# Mutating a nanobody against ribosomal protein uL22

The target is large ribosomal subunit protein uL22, from Actinomycetota: MRSRKPARPQATAKFVRVSARKARLVADLIRGKSVPEAQAILAFSTRAAAEPVRKVLESAMANADHNAGLDVRELYLTRVTIDEGPTMRRFRPRAQGRASRINKRTCHITIGLGPYGSEAGGRA

The starting nanobody, numbered sequentially rather than by an antibody scheme: QVQLQESGGGLVQAGGSLRLSCAASGRLSDFHMVGWFRKAPGKEREFVAAIYLTKDILYYADSVKGRFAFSRDNAKNTVYLQMNSLKPEDTAVYYCVAKPKPTGGYNNRGDNIYWGQGTQVTVSS

Structure prediction before any mutation:
Amino acid sequence: MRSRKPARPQATAKFVRVSARKARLVADLIRGKSVPEAQAILAFSTRAAAEPVRKVLESAMANADHNAGLDVRELYLTRVTIDEGPTMRRFRPRAQGRASRINKRTCHITIGLGPYGSEAGGRA
Amino acid sequence: QVQLQESGGGLVQAGGSLRLSCAASGRLSDFHMVGWFRKAPGKEREFVAAIYLTKDILYYADSVKGRFAFSRDNAKNTVYLQMNSLKPEDTAVYYCVAKPKPTGGYNNRGDNIYWGQGTQVTVSS
């Protein structure tokens, strides 16, 4: 069985060291926007999560360009989903030889591109 | 540091027009992008329009496309937003925003985003 996905450029970053909640704040600003508008929103964002989201968008754009020479300026972010990833547990050394546990949340970011209205993205 | 000064806001009836200006303290050629965001009470800031200055590419939010026009005057180091066919939902404080080009060496100007103080636009029905 072969899935036919080369007509839908997308990209996923897994295990991004940002909580799903923080990433969703950024994702909600760009979901459904044209690629040019999303680029502008991310370029002017001061949220830390904007950087990994921008990188995923850039990867999806490169996939669109590589696959068929699609004009990315005419594409929309038809899918923007954030899935919760594992919580990474770390031990931080402390003075007096004690260690403390810290929890680092992660998420998975997926961006898919297509013509306006071709697919609605879900929230993760 | 870069300073941005917006002007041209005010009260206008629906269907009317306003022209916003944003004067930069430096040369426009020193910026990668300049744009406009707006904030209405109870909403997050939203993108309105921007220019990618090195390629002269204009970006518009879908909600303003066809009604707003972005332009610039390099001699005056000023960008403009001509707002036509204004609607009550366009009511907001409009902010000019700029992202400078990176410079060589260690400095923070290329990583900074500069915001103006904002100008109020009120569109009455």

All structures and outcomes here are computed predictions, and none has been measured in an experiment.

## Ala98Lys

Does Ala98Lys, in the binder's CDR3, help, hurt or make no difference? It hurts predicted binding. Ala98 only grazes the target's Phe44, and with lysine in its place the nanobody has no reliable docked position. A long, charged side chain probably fits poorly so near this aromatic ring. The starting design remains the parent, the best design so far.

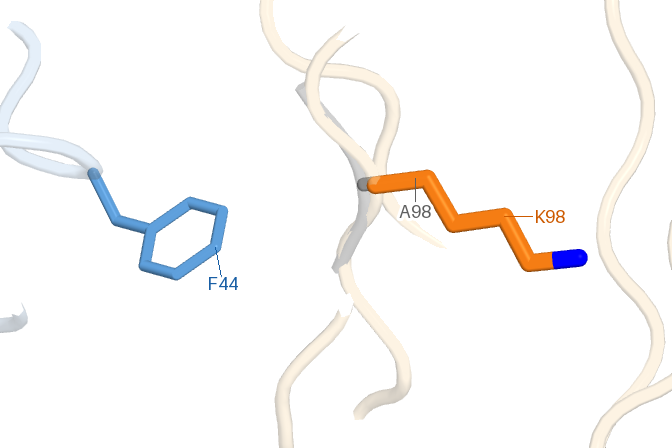
Ala98Lys near target Phe44, overlaid on the parent's pose, with the old side chain gray, the new one orange and target residues blue. These views use one predicted model apiece and draw its polar contacts as dashes; the text counts only contacts that most of the models share.

## Lys99Trp

Is Lys99Trp a gain-of-affinity mutation? No, it reduces predicted affinity. This CDR3 lysine lightly touches target Ala43 and Phe44, both in a helix. Tryptophan offers more hydrophobic surface, yet the binding mode becomes uncertain. The site may need something lysine supplies, such as flexibility or a charged tip, so Lys99 stays.

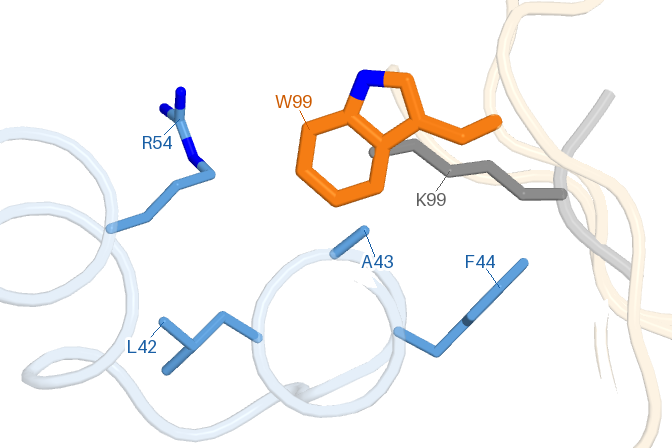
Lys99Trp with target Leu42, Ala43, Phe44 and Arg54.

## Gly35Thr

Is Gly35Thr an improvement or a regression relative to the parent? A predicted regression. Gly35, in CDR1, just brushes target Phe44, and the threonine variant cannot be placed on the target with confidence. Glycine has no side chain, so a branched residue may intrude on space the ring needs. The mutation is dropped.

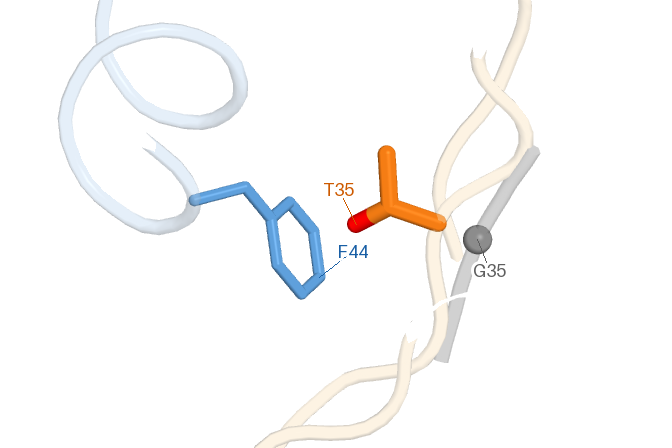
Gly35Thr near target Phe44, overlaid on the parent's pose.

## Gly35Asp

Weaker or stronger: the binder with Gly35Asp? Weaker, by prediction. Again the faint contact with target Phe44 gives way to an ill-defined complex. Aspartate would put a negative charge beside a nonpolar ring, but neutral threonine also loses, so lack of room is the simpler shared explanation. The parent is unchanged.

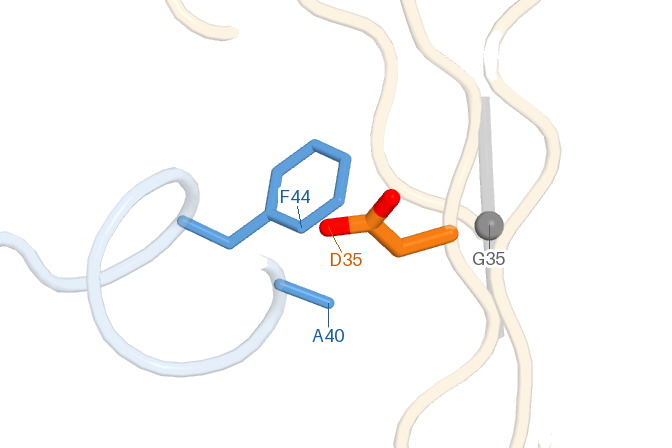
Gly35Asp near target Ala40 and Phe44, overlaid on the parent's pose.

## Asp111Asn/Ile113Val

Is binding preserved with Asp111Asn/Ile113Val, both in CDR3? It is predicted to be preserved and improved. Asp111 has no lasting contact with the target, whereas the neutral Asn111 skims Thr46, in a target loop. Ile113 rests against target Phe44, and the smaller Val113 reaches both Phe44 and Thr46. The binder's Asp62 also stops sitting close to the like charge of target Glu37.

CDR3 may now settle more closely against the target, though neither mutation can take the credit alone. This design becomes the parent.

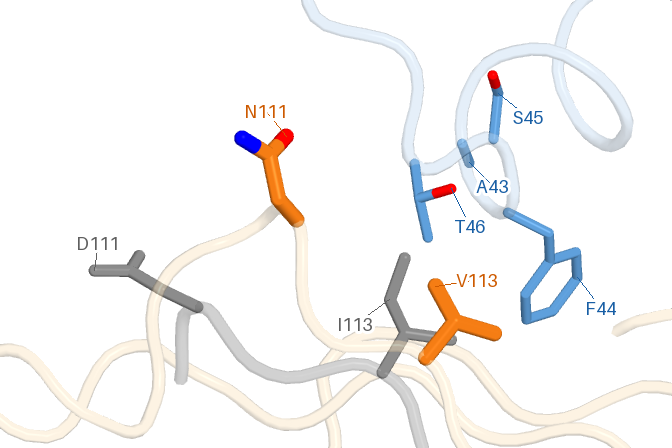
Asp111Asn and Ile113Val with target Ala43, Phe44, Ser45 and Thr46.

## Met33Thr/Tyr59Asn

Is the Met33Thr/Tyr59Asn design a stronger binder than the parent? No, it is predicted to be much weaker. Met33 in CDR1 lies against target Ala40, Ala43 and Phe44, while Tyr59 in CDR2 covers target Pro36 and Gln39. With both replaced by small polar residues, no convincing complex emerges. Lost packing along the helix is the likely cause, but the two effects cannot be separated. Neither mutation is kept.

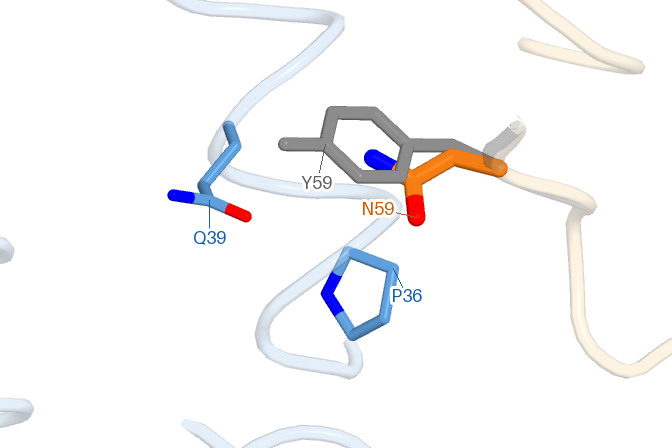
Tyr59Asn near target Pro36 and Gln39, overlaid on the parent's pose.

## Asn111Tyr

How does Asn111Tyr rate: helpful, harmful or neutral? Harmful to modelled binding. The binder's Asn111 has a marginal contact with target Thr46, and tyrosine finds no steady partner at all. The ring apparently adds bulk without adding interface, although so faint a lost contact hardly explains the decline. Asn111 stays.

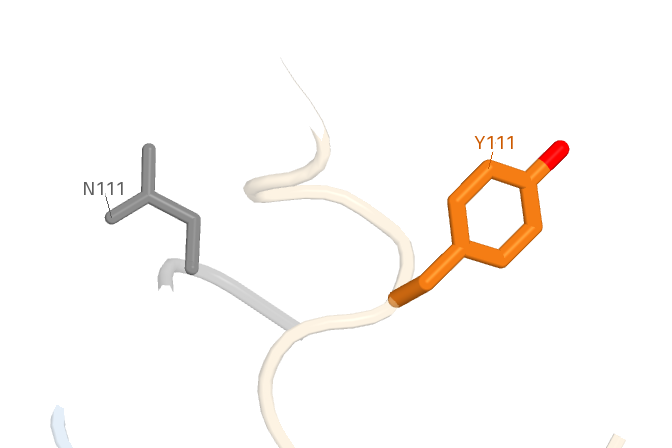
Asn111Tyr, with the parent overlaid on the new pose and no target residue close enough to draw.

## Val113Gly

Does Val113Gly gain affinity? No, predicted affinity falls. The binder's Val113 presses against target Phe44 and Thr46. Glycine holds neither contact, and the nanobody shifts on the target. A branched hydrophobic side chain here, isoleucine or valine, probably helps seat the binder around Phe44. The parent keeps its valine.

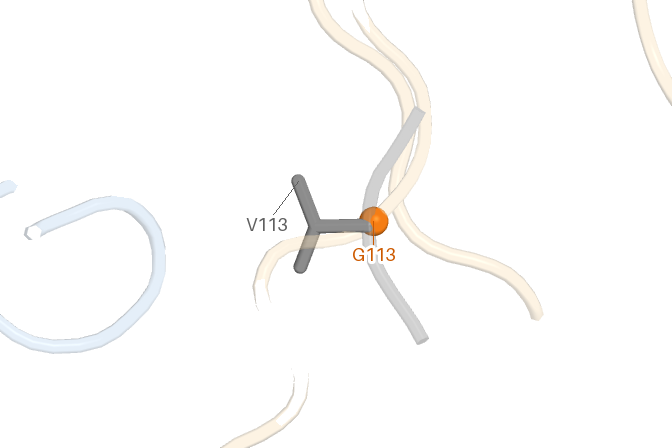
Val113Gly, with the parent overlaid on the new pose and no target residue close enough to draw.

## Gly35Phe

For binding, is Gly35Phe a step forward or back? A large step back in the prediction. Two aromatic rings can stack well, but replacing the glycine that brushes target Phe44 leaves the docking unresolved. Since polar and hydrophobic replacements both lose at binder position 35, crowding looks more important than polarity. The mutation is discarded.

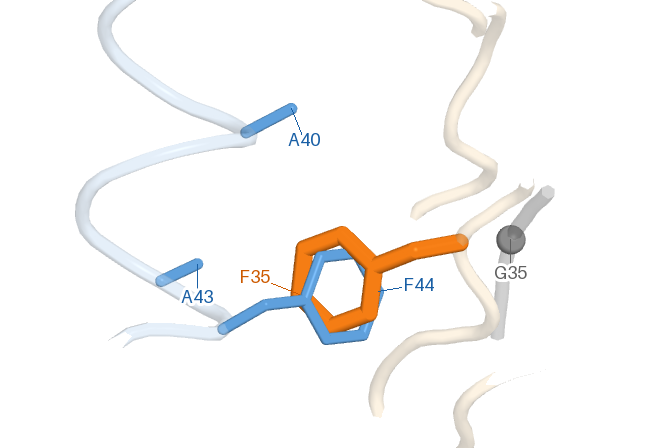
Gly35Phe near target Ala40, Ala43 and Phe44, overlaid on the parent's pose.

## Gly35Asn/Ala98Leu

Does Gly35Asn/Ala98Leu make the binder weaker or stronger? Much weaker, as computed. Both original residues are tiny and only just reach target Phe44, and enlarging them together leaves no trustworthy binding mode. That fits the earlier losses at binder position 35, though this design cannot apportion the blame. The parent stands.

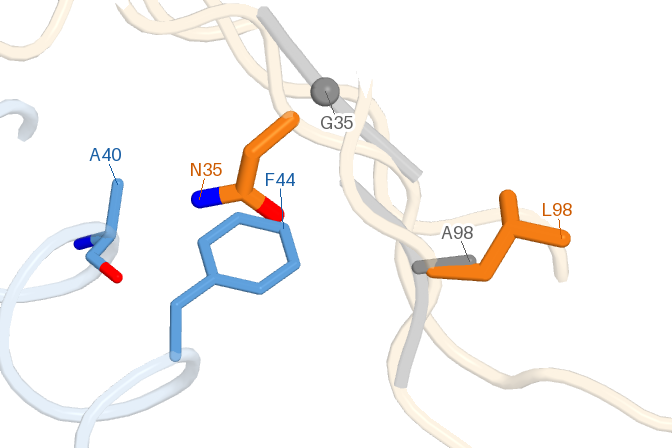
Gly35Asn and Ala98Leu near target Ala40 and Phe44, overlaid on the parent's pose.

## Lys99Ser

Is binding preserved with Lys99Ser? No, it is predicted to drop sharply. In the current parent, Lys99 donates a hydrogen bond to the backbone of target Ala43 and leans on Phe44. With serine, the complex loses its defined arrangement. Serine is probably too short to make that bond, and tryptophan lacks the flexible arm, so lysine's reach and amino tip could explain both results. Lys99 is retained.

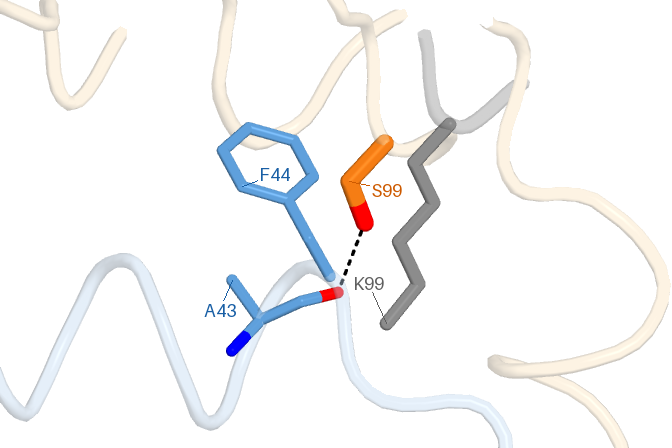
Lys99Ser with target Ala43 and Phe44.

## Ala98Leu/Asn111Gln

Does Ala98Leu/Asn111Gln bind more strongly than the parent? No, it is expected to bind more weakly. Leu98 grazes target Phe44 just as alanine does, and Gln111 grazes target Thr46 just as asparagine does. The longer side chains gain nothing, and the contacts do not explain the loss. Because this design still docks with Leu98, Asn35 looks the likelier disruptor in Gly35Asn/Ala98Leu. Neither mutation is carried forward.

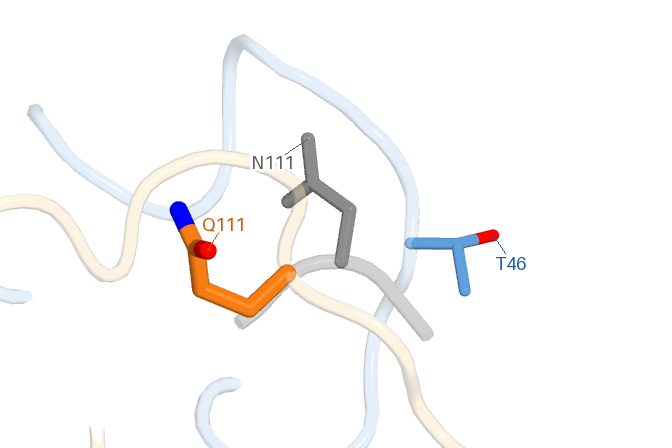
Asn111Gln with target Thr46.

## Met33Trp

Does Met33Trp help, hurt or leave things level? It helps predicted binding greatly. The binder's Trp33 meets the same target residues as methionine: Ala40, Ala43 and Phe44. Two alanines leave a low, nonpolar patch on the helix, and a broad, rigid indole plausibly covers it better than a slender chain.

Elsewhere, the binder's Asp62 regains a backbone hydrogen bond with target Glu37, although their like charges come close again, and binder Lys99 stops packing against Phe44. This design becomes the parent.

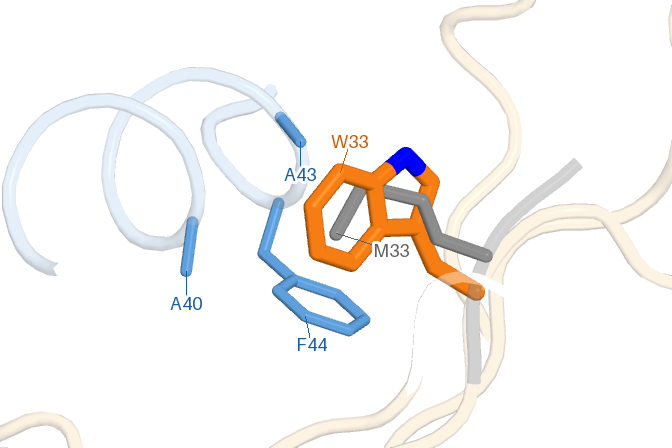
Met33Trp with target Ala40, Ala43 and Phe44.

## Trp33Val

Is Trp33Val an affinity-raising mutation? No, it greatly reduces predicted affinity. Valine still reaches target Phe44 but loses Ala40 and Ala43, and the binder moves. Contacts from binder Ala50 to Phe44 and from binder Tyr59 to Ala40 disappear, as does the backbone hydrogen bond between binder Asp62 and target Glu37. Hydrophobicity alone seems insufficient: position 33 apparently needs the size to span the patch. Trp33 stays.

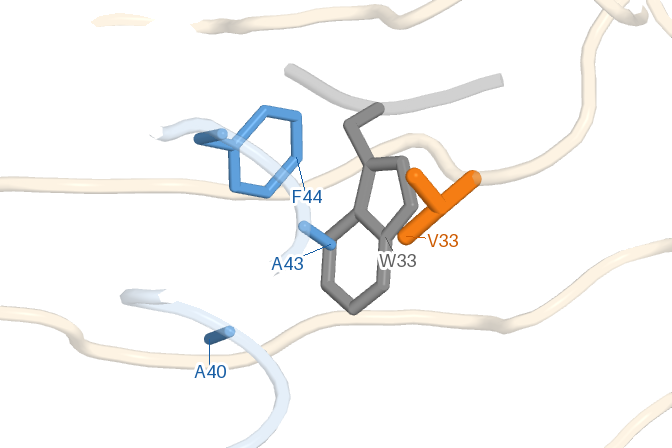
Trp33Val with target Ala40, Ala43 and Phe44.

## Tyr52Lys

Is Tyr52Lys an improvement or a regression for binding? A predicted improvement. Neither tyrosine nor lysine at this CDR2 position keeps a steady contact with the target, so the contacts offer no explanation. An indirect effect on the loop's shape is possible, but that is a guess. This design becomes the parent.

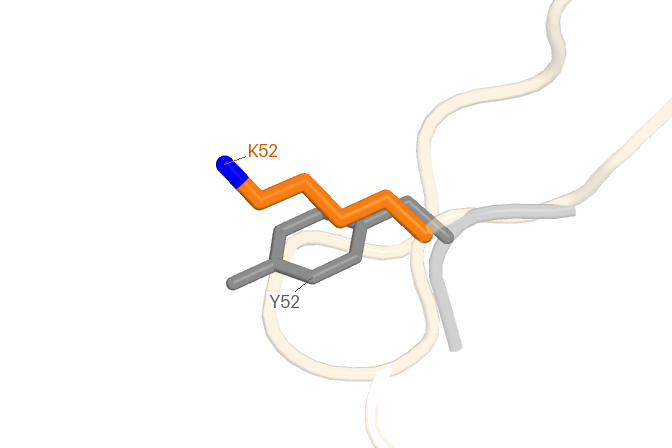
Tyr52Lys, with no target residue close enough to draw.

## Gly35Pro

Weaker or stronger: the binder with Gly35Pro? Far weaker, by prediction. Glycine's light touch on target Phe44 is once more replaced by uncertain docking. Proline restricts the backbone and removes its amide hydrogen, but like every other replacement here it also occupies space that glycine leaves open. Gly35 remains.

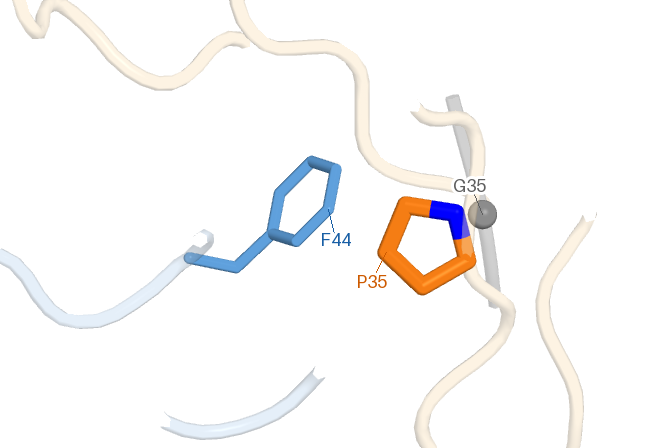
Gly35Pro with target Phe44.

## Val97Tyr/Gly110Met

Is binding preserved with Val97Tyr/Gly110Met, both in CDR3? No, it is predicted to be greatly reduced. Val97 sits against target Phe44, while Gly110 has no regular target partner, and the double mutant finds no dependable position. Tyrosine may crowd Phe44, or methionine may disturb a loop shape that relies on glycine, and this design cannot distinguish the two. Both are dropped.

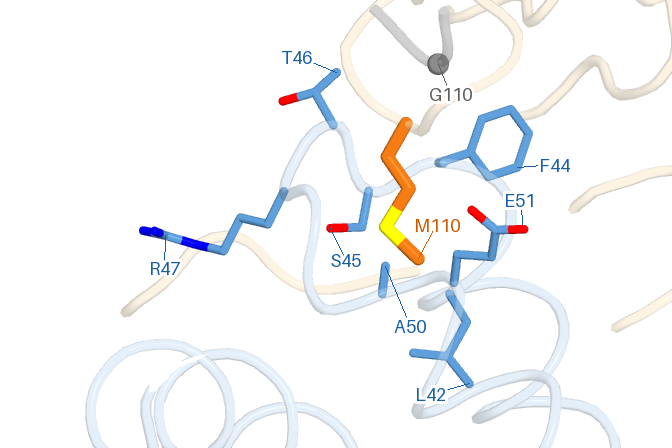
Gly110Met near target Phe44, Thr46, Arg47 and neighboring residues, overlaid on the parent's pose.

## What this target wants from a binder

The best design overall carries Met33Trp/Tyr52Lys/Asp111Asn/Ile113Val. It has a confidently modelled interface and is predicted to bind far better than the starting nanobody.

Its sequence is: QVQLQESGGGLVQAGGSLRLSCAASGRLSDFHWVGWFRKAPGKEREFVAAIKLTKDILYYADSVKGRFAFSRDNAKNTVYLQMNSLKPEDTAVYYCVAKPKPTGGYNNRGNNVYWGQGTQVTVSS

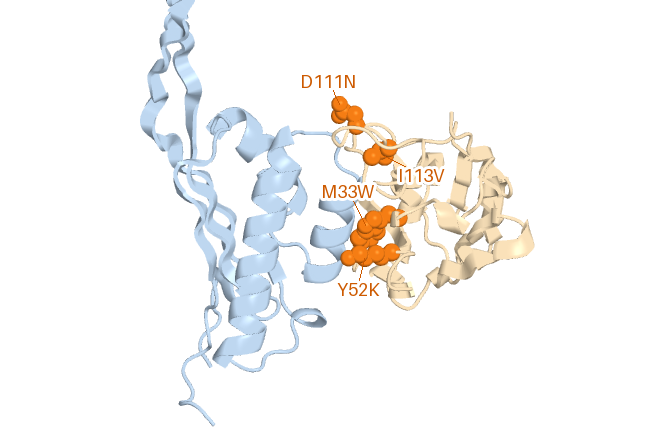
The whole final complex, with the target pale blue, the binder pale orange and the side chains that differ from the start as orange spheres.

The predictions favor a binder that surrounds target Phe44 with nonpolar side chains and covers the helix leading up to it. Binder Trp33, Phe37, Ala50, Val97 and Val113 all meet that ring. Position 33 does best with a large aromatic spanning target Ala40, Ala43 and Phe44. Position 113 suits a branched hydrophobic residue, with valine also reaching target Thr46. Position 99 favors lysine, which hydrogen-bonds to the backbone of target Ala43.

Along the helix, binder Phe47 covers target Glu37, Ala40 and Ile41, and binder Tyr59 covers Pro36 and Gln39. Binder Asp62 hydrogen-bonds with target Glu37 and Tyr76, despite sharing Glu37's charge. None of these three is mutated alone, so their individual importance is inferred from contacts. Binder Lys52 is favored for reasons the contacts leave open, and Asn111 belongs to a winning pair.

The predictions disfavor every replacement tried for binder Gly35, and no design that enlarges binder position 97, 98, 110 or 111 comes out ahead. They also argue against a small residue at 33, glycine at 113, and serine or tryptophan at 99. Bulk is favored where it can cover the target's alanine patch, while the small residues closest to Phe44 are best left small.